The binder covers a surface of the target, a DUF4258 domain-containing protein, built mostly from strands and their connecting loops. Aromatic and aliphatic side chains form a hydrophobic patch there, with lysines and an arginine offering positive charge nearby.

Target sequence: MIYFQVKTPLGFFVSTTRAYWNRIITLKHPSMRGSEDNVQKTLSYPDEIRRSRQDKNVLLFYKRYGSIFICVVIRWHNNRGFIITTYKTTKIKEGESIWQK

The binder is a nanobody (VHH), which starts as: QVQLQESGGGLVQAGGSLRLSCAVSGSFFFINNMGWYRQAPGKQREFVASINFIEDTEYRDSVKGRFTISRDNAKNTVYLQMNSLKPEDTAVYYCNAKIVPSRRQPDLYEYWGQGTQVTVSS

This is the structural model for those sequences.
């Protein structure tokens, strides 16, 4: 069951489920608890999108929020995306840039 | 507006090669997917090959190993290298693309070229 879904600037939707979102905020990145709106905004209005050098089906969406970035990592397949993880970071170092605002 | 223009079609003998090109021009924001379809007289239009923005490719089984799709993102152009051509490959080849035409409405729209004739004689 979809928790939220957003259209990206690349013309495809990205989604997550409540169960998977809860796994992110409880096991992977607790600092992202309550950041659903910012995650959706990062996917809809990113500053930059990068492709993982290790897995070309993995994209990283970055958006600046003051002194930090939010990164939303997705897996793309069949013109749809699914959130793998998300976190806050001070630097953008992962991947090859494929889109900038 | 977005326009797709094919080139490189023509007449070739069986066993020969052709390279089709399709250039995307006009005002657009992002090209998600590009590909080729073909239609022979009296037949339905059929998929030939596609390549997406992460360069994953897909081919119709009957052309696999003979045709190669590629794209040049700097030129917004997709190519179809057709080798070992057969009379069965005779068709009008249409360029297809799925494009986000503007930043304000990031929806995917499908665009088609006018087609280029490929004729393979025996």
């Amino acid at each position: 069951m979809i928790y939220f879904q957003v259209k990206t600037p690349l013309g495809f939707f990205v989604s997550t489920t409540r169960a998977y979102w809860n796994r992110i905020i409880t096991l992977k990145h607790p600092s992202m608890r309550g950041s659903e709106d910012n995650v959706q905004k990062t996917l809809s209005y990113p500053d930059e999108i990068r492709r993982s050098r290790q897995d070309k089906n993995v994209l990283l969406f970055y958006k600046r929020y003051g002194s930090i970035f939010i990164c939303v990592v997705i897996r793309w397949h069949n013109n749809r995306g699914f959130i793998i993880t998300t976190y806050k970071t001070t630097k953008i170092k992962e991947g090859e840039s494929i889109w900038q605002k | 507006q977005v326009q797709l223009q094919e080139s490189g079609g023509g007449l070739v003998q069986a066993g020969g090669s052709l390279r089709l090109s399709c250039a995307v021009s006009g005002s657009f924001f992002f090209i998600n997917n590009m590909g080729w379809y073909r239609q022979a007289p009296g037949k339905q239009r059929e998929f030939v090959a596609s390549i997406n923005f992460i360069e994953d490719t897909e081919y119709r089984d009957s052309v696999k190993g003979r045709f190669t799709i590629s794209r040049d993102n700097a030129k917004n152009t997709v190519y179809l290298q057709m080798n070992s051509l057969k009379p069965e490959d005779t068709a009008v080849y249409y360029c297809n693309a799925k494009i986000v035409p503007s930043r304000r409405q990031p929806d995917l729209y499908e665009y088609w070229g006018q087609g280029t004739q490929v004729t393979v004689s025996s």

Numbering runs sequentially along each chain and follows no antibody scheme. Every structure and effect described here comes from computational prediction, and none is confirmed by experiment.

At the start, the binder's CDR1 meets target L10, N79 and W99. CDR2 lies against the hydrophobic patch around target F12 and W76 and reaches target R51 and K56, while CDR3 follows the target from K7 to G11. Each round is compared with the reference, the best design up to that point.

## Round 1: R103P

R103P, in CDR3, is predicted to be neutral. The arginine only grazes target W99, Q100 and K101, so there may be little to lose. The proline variant cannot be placed reliably on the target, which leaves its contacts unknown. The starting design remains the reference.

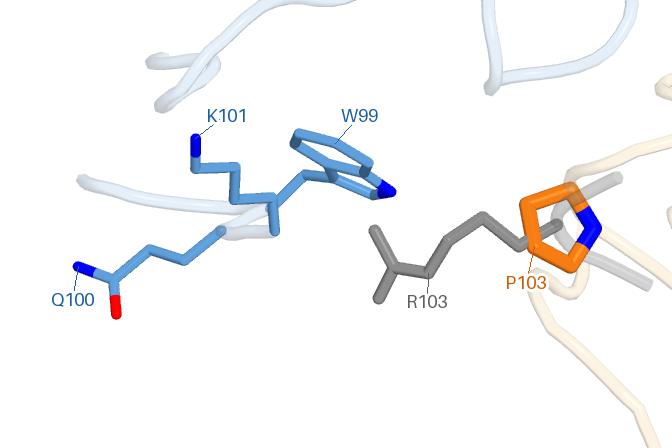
R103P beside target W99, Q100 and K101, with the old side chain in gray, the new one in orange and target residues in blue. Here and below, any dashes link polar atoms that lie close in one sampled model; some don't hold up in repeat predictions, and the text doesn't count them.

## Round 2: F30I+R103F

F30I+R103F is expected to give a weaker binder. In the reference, F30 of CDR1 rests on target L10, while binder R103 makes only marginal contact. Isoleucine may cover the leucine less well than a flat ring does, but the variant's position is uncertain and the two replacements cannot be judged separately.

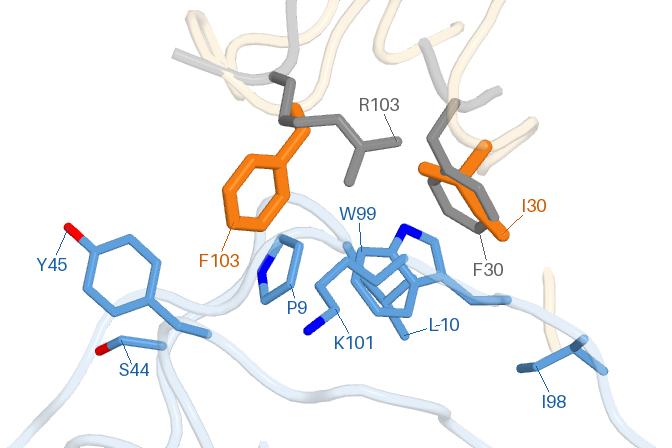
F30I+R103F, with target residues including L10, W99 and K101.

## Round 3: F30I+I54P

The calculation disfavors F30I+I54P. The pair removes the binder's ring from target L10 and alters I54 of CDR2, which lies against target R51, N57 and W76. No dependable arrangement emerges for the variant. F30I is shared with the previous loss, which makes it a suspect, although proline could also distort CDR2 by restricting its backbone.

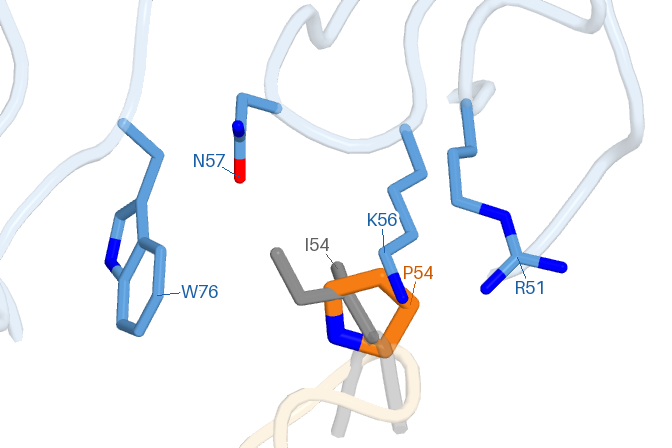
I54P near target R51, K56, N57 and W76, with the variant laid onto the reference pose.

## Round 4: F29S

F29S, in CDR1, brings a large predicted gain. The phenylalanine leans on target W99, whereas the serine forms a hydrogen bond to it. CDR3 also engages further, with binder R103 settling on target W99 and binder P106 on target T8, although binder N32 loses its hydrogen bond to the backbone of target L10.

A plausible reading is that a small polar side chain satisfies the tryptophan while leaving room for CDR3 to approach. F29S is carried forward in the new reference.

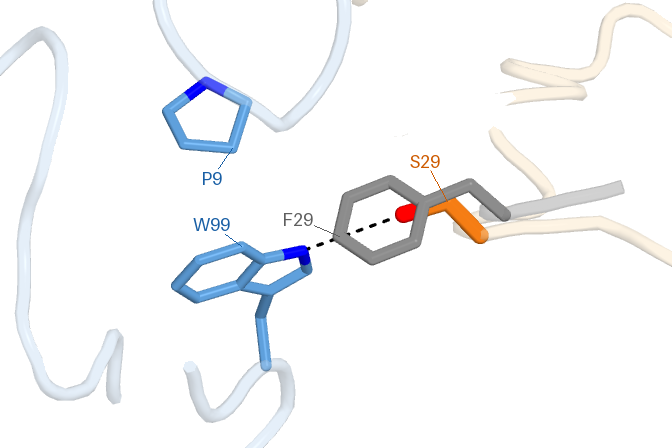
F29S with target P9 and W99.

## Round 5: L108F

L108F, in CDR3, is predicted to be deleterious. The leucine sits over target G11, where the lack of a side chain allows a close approach. Phenylalanine keeps that contact and adds target L10, but binder F53 leaves target F12 and binder I54 leaves target R51. The larger ring may gain its local contact by shifting CDR2 out of place.

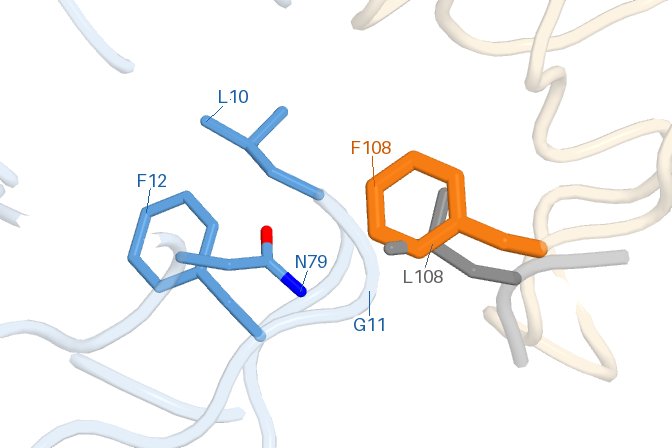
L108F with target L10, G11, F12 and N79.

## Round 6: F53V

With F53V, the design is expected to be a much weaker binder. F53 of CDR2 nestles among target F12, L59, W76 and I98, and its backbone forms a hydrogen bond to target R51. The valine variant has no well-defined placement. Valine is hydrophobic too, but probably too short to span this patch.

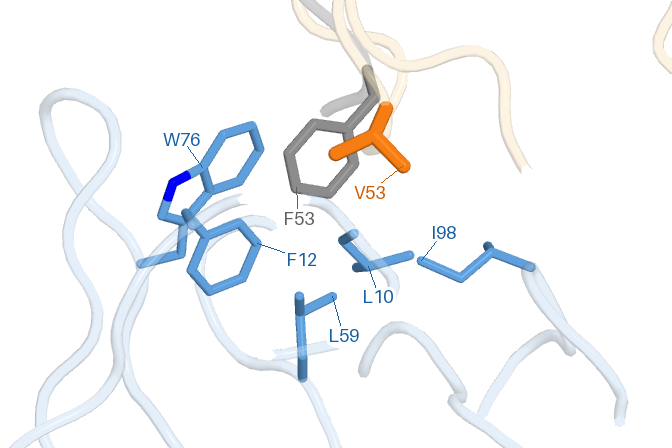
F53V among target L10, F12, L59, W76 and I98.

## Round 7: F53Y

F53Y is strongly disfavored by the calculation. Tyrosine retains the ring that meets target F12, L59, W76 and I98, yet the model no longer settles on a binding geometry. The added hydroxyl may not fit, or may be buried without a polar partner. Together with valine, this suggests a site selective for both size and nonpolar character.

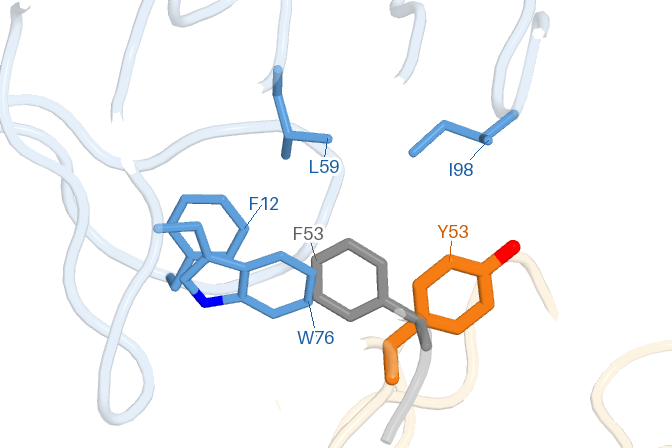
F53Y among target F12, L59, W76 and I98.

## Round 8: D56Y

D56Y, in CDR2, leaves predicted binding about the same. The binder's aspartate forms a salt bridge with target K56, while the tyrosine merely brushes that lysine. The bridge therefore seems to contribute little, as is common where water competes for charged groups. The reference keeps D56.

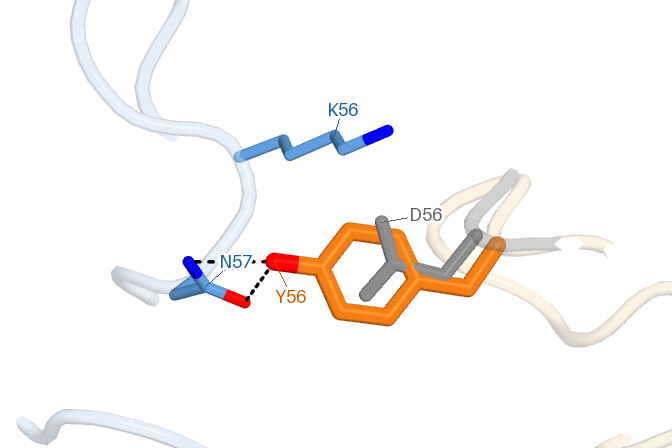
D56Y beside target K56 and N57.

## Round 9: R103A+P106D

R103A+P106D, both in CDR3, makes the design less likely to bind, by the model. Alanine gives up the arginine's packing against target W99 and its hydrogen bond to the backbone of target Q100. Aspartate trades the proline's contact with target T8 and P9 for contact with target K7.

Binder N32 and F53 both regain contact with target L10, without making up the difference. A charged group may be a poor partner for target P9, but this round isolates neither replacement.

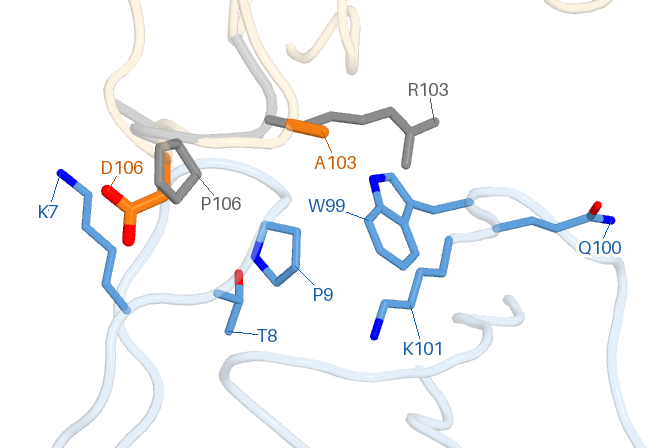
R103A+P106D, with target residues including K7, T8, P9, W99 and Q100.

## Round 10: D107W

D107W, in CDR3, is a predicted loss. The aspartate's salt bridge with target K7 gives way to tryptophan packing against the same lysine. Binder P106 gains a backbone hydrogen bond to target K7 but comes away from target T8 and P9. The cost could lie in the missing charge, in bulk that displaces the loop, or in both.

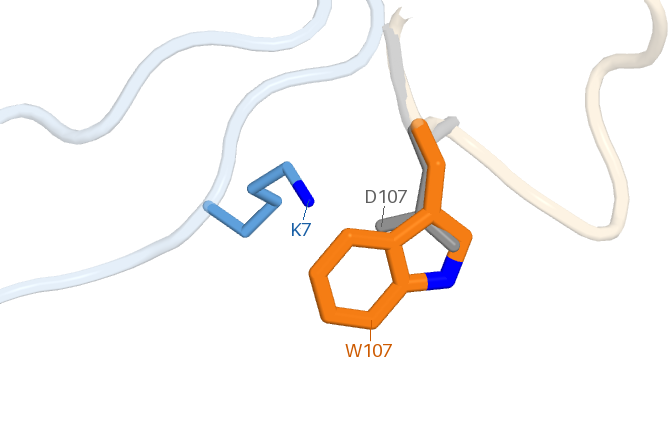
D107W beside target K7.

## Round 11: N32D

N32D, in CDR1, is expected to weaken binding. The asparagine forms a hydrogen bond to target N79, which the aspartate hardly reaches. Binder F53, P106 and L108 also lose their contacts with target F12, T8 and G11, respectively. Aspartate has nearly the same shape but is charged and lacks the amide's hydrogen bond donor, so chemistry is a likelier cause than size.

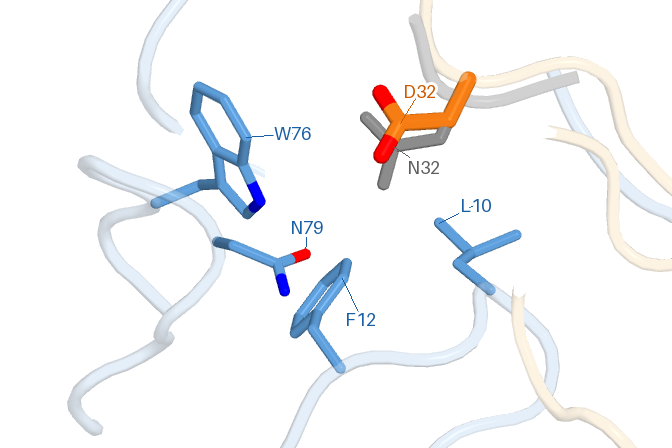
N32D with target L10, F12, W76 and N79.

## Round 12: R103K

The calculation treats R103K as neutral. Like arginine, lysine lies along target W99 and forms a hydrogen bond to the backbone of target Q100. A long chain with a positive tip appears sufficient for these CDR3 contacts. The reference keeps R103.

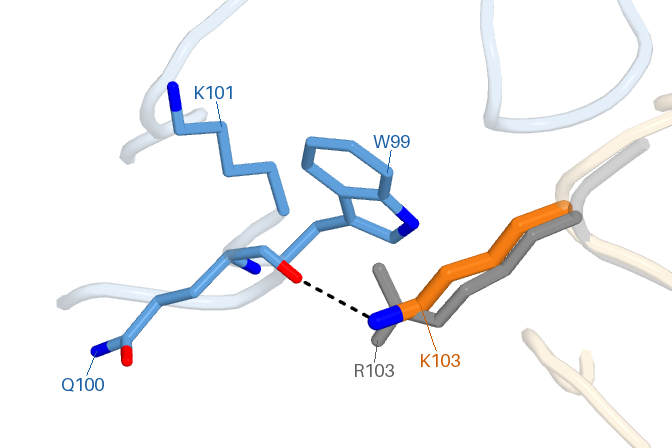
R103K with target W99, Q100 and K101.

## Round 13: P106A

P106A makes no appreciable difference to predicted binding. Alanine still touches target P9 but no longer target T8, and binder R103 stops packing against target W99. Neither those lost contacts nor the proline's rigidity seems essential to CDR3, and the reference is unchanged.

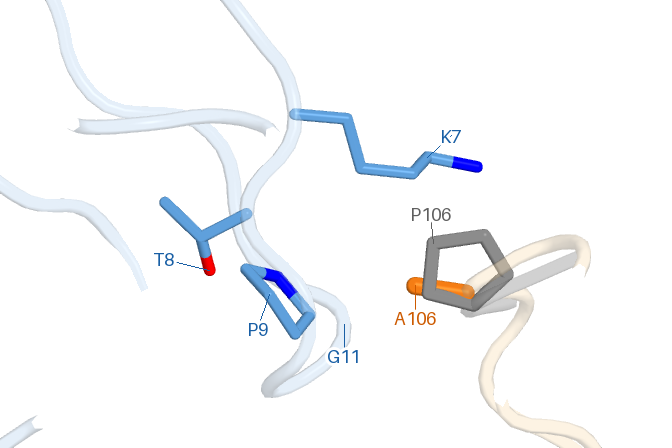
P106A with target K7, T8, P9 and G11.

## Round 14: F30L

F30L produces a large predicted loss. The CDR1 phenylalanine covers target L10, and with leucine the binder cannot be positioned with any certainty. Since this replacement comes alone, it suggests that the ring supplies a shape or area that an aliphatic side chain lacks. The losses in both rounds containing F30I fit that view.

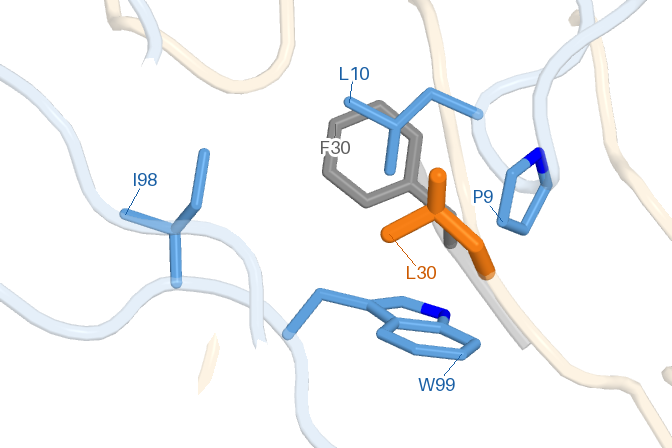
F30L with target P9, L10, I98 and W99.

## Round 15: S29V

S29V is disfavored by the calculation. Valine has no hydroxyl to keep the serine's hydrogen bond with target W99 and only skims that residue, while binder P106 slips off target T8. With both phenylalanine and valine behind serine, this CDR1 position appears to suit a small polar side chain.

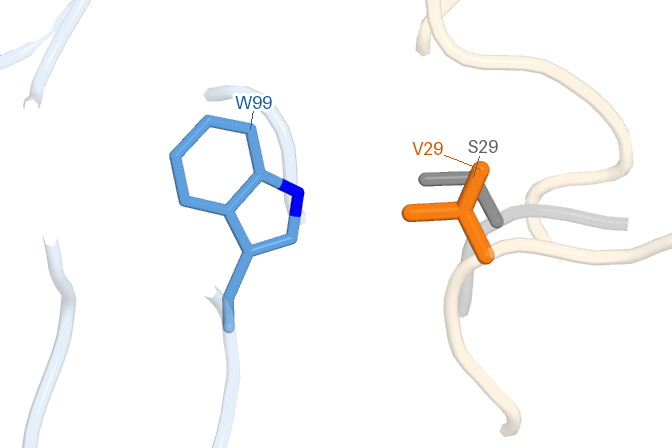
S29V beside target W99.

## Round 16: I54L+E55D

With I54L+E55D in CDR2, the design is expected to be a stronger binder. Binder E55 scarcely meets target R51 and K56, whereas the shorter D55 forms a salt bridge with R51. Binder L54 keeps the isoleucine's packing on target R51 and W76 but lets go of target K56 and N57.

Elsewhere, binder N32 recovers its hydrogen bond to the backbone of target L10, and binder F53 closes onto that leucine. Binder N52 leaves target W76, the F53 backbone loses its bond to target R51, and binder R71 comes near that arginine's like charge. The new salt bridge may outweigh these costs, though neither replacement is tested alone. Both join F29S in the reference.

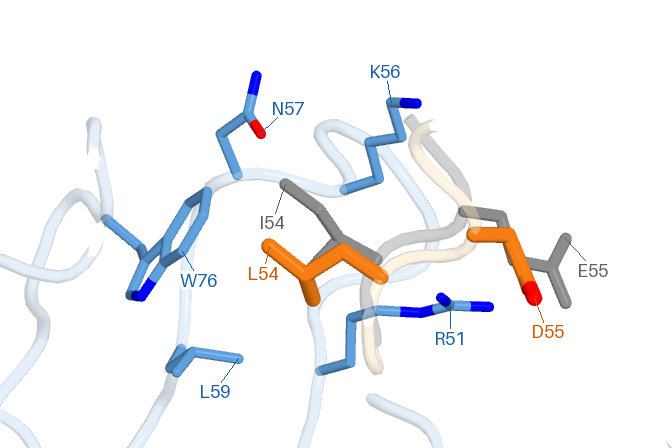
I54L+E55D with target R51, K56, N57, L59 and W76.

## Round 17: V100L

V100L, in CDR3, makes binding far less likely, by the model. The valine sits against target L10, and the leucine variant yields no trustworthy arrangement. Binder F30, N32 and F53 also gather around target L10, so crowding by a longer side chain is plausible, although no contacts are available to show it.

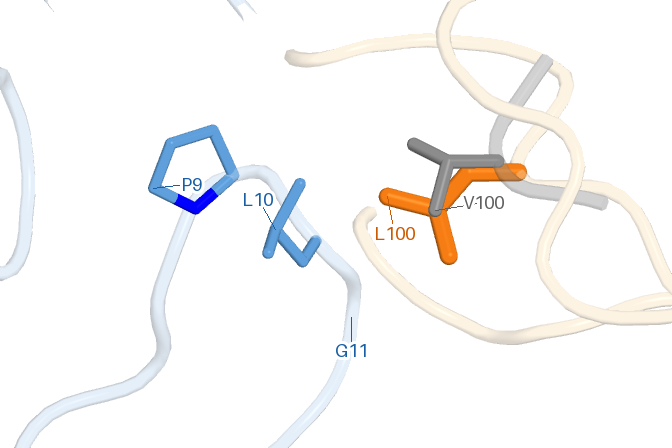
V100L with target P9, L10 and G11.

## Round 18: R103P

R103P, now made on the reference carrying F29S+I54L+E55D, is again predicted to be neutral. Here the arginine rests on target W99 and bonds to the backbone of target Q100, while proline makes no consistent contact with the target. Those interactions thus look dispensable. The reference stays as it is.

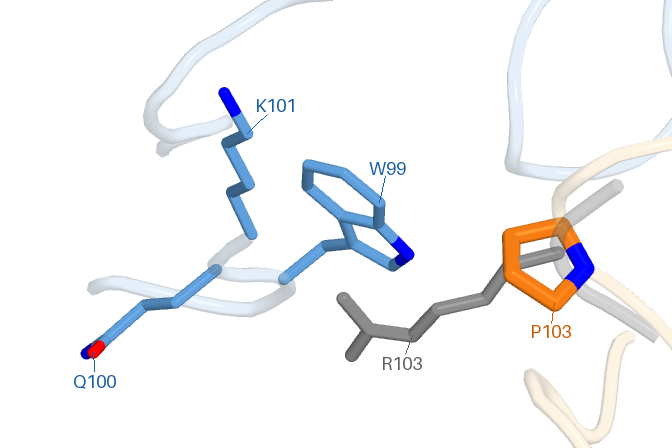
R103P beside target W99, Q100 and K101.

## Round 19: P106W

P106W, in CDR3, is predicted to be beneficial. Tryptophan keeps the proline's contact with target T8 and P9, extends to target K7 and Y45, and forms a hydrogen bond to the backbone of target S44, in a helix. Binder F30 also gains target W99, while binder V100 comes off target L10.

The broad indole, with its NH donor, probably helps by reaching surface that proline and alanine cannot. P106W is carried forward.

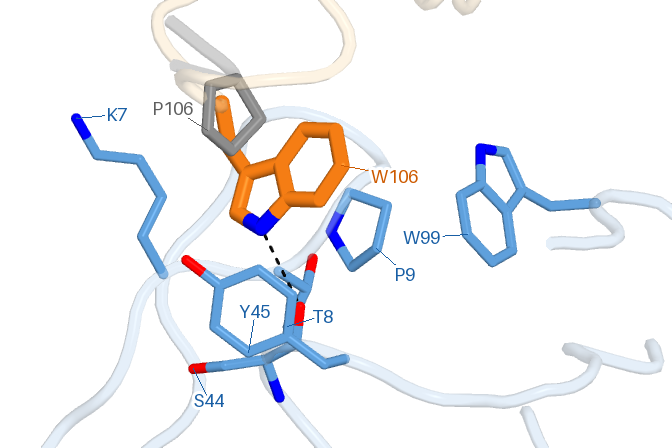
P106W with target K7, T8, P9, S44, Y45 and W99.

## What the target wants from a binder

The best design overall is F29S+I54L+E55D+P106W. It is expected to be a much stronger binder than the starting design, and its interface is modelled with confidence.

Final sequence: QVQLQESGGGLVQAGGSLRLSCAVSGSFSFINNMGWYRQAPGKQREFVASINFLDDTEYRDSVKGRFTISRDNAKNTVYLQMNSLKPEDTAVYYCNAKIVPSRRQWDLYEYWGQGTQVTVSS

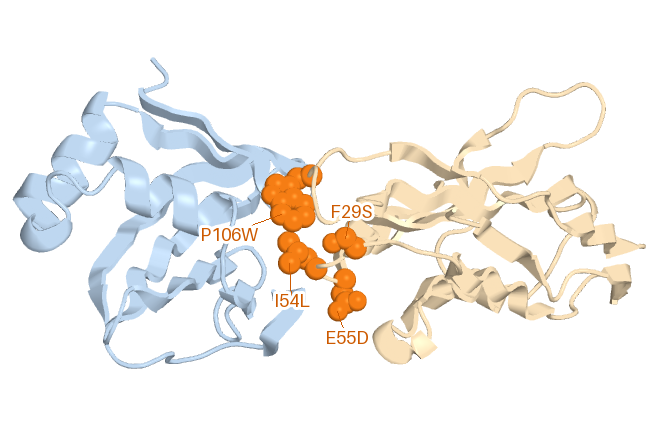
The whole final complex, with the target in pale blue, the binder in pale orange and the side chains that differ from the start as orange spheres.

The predictions favor an aromatic core, with binder F53 on the patch of target L10, F12, L59, W76 and I98, and binder F30 against target L10 and W99. They also favor a large ring with a hydrogen bond donor at binder position 106, reaching target S44 and Y45. Binder position 29 does best small and polar, although the serine's bond to target W99 is not evident in the final complex.

Around that core, the favored binder has a neutral amide at position 32 for target N79 and the L10 backbone, an aspartate at 107 for target K7, and L54 paired with D55 against target R51 and W76. Binder positions 56 and 103 tolerate the single replacements tried, even when a salt bridge or hydrogen bond disappears.

On the binder, the predictions argue against an aliphatic residue at 30, a shorter or hydroxylated side chain at 53, a hydrophobic one at 29 and a negative charge at 32. Added bulk in CDR3 is favored at 106, but the larger side chains tried at 100, 107 and 108 are predicted losses and are best avoided.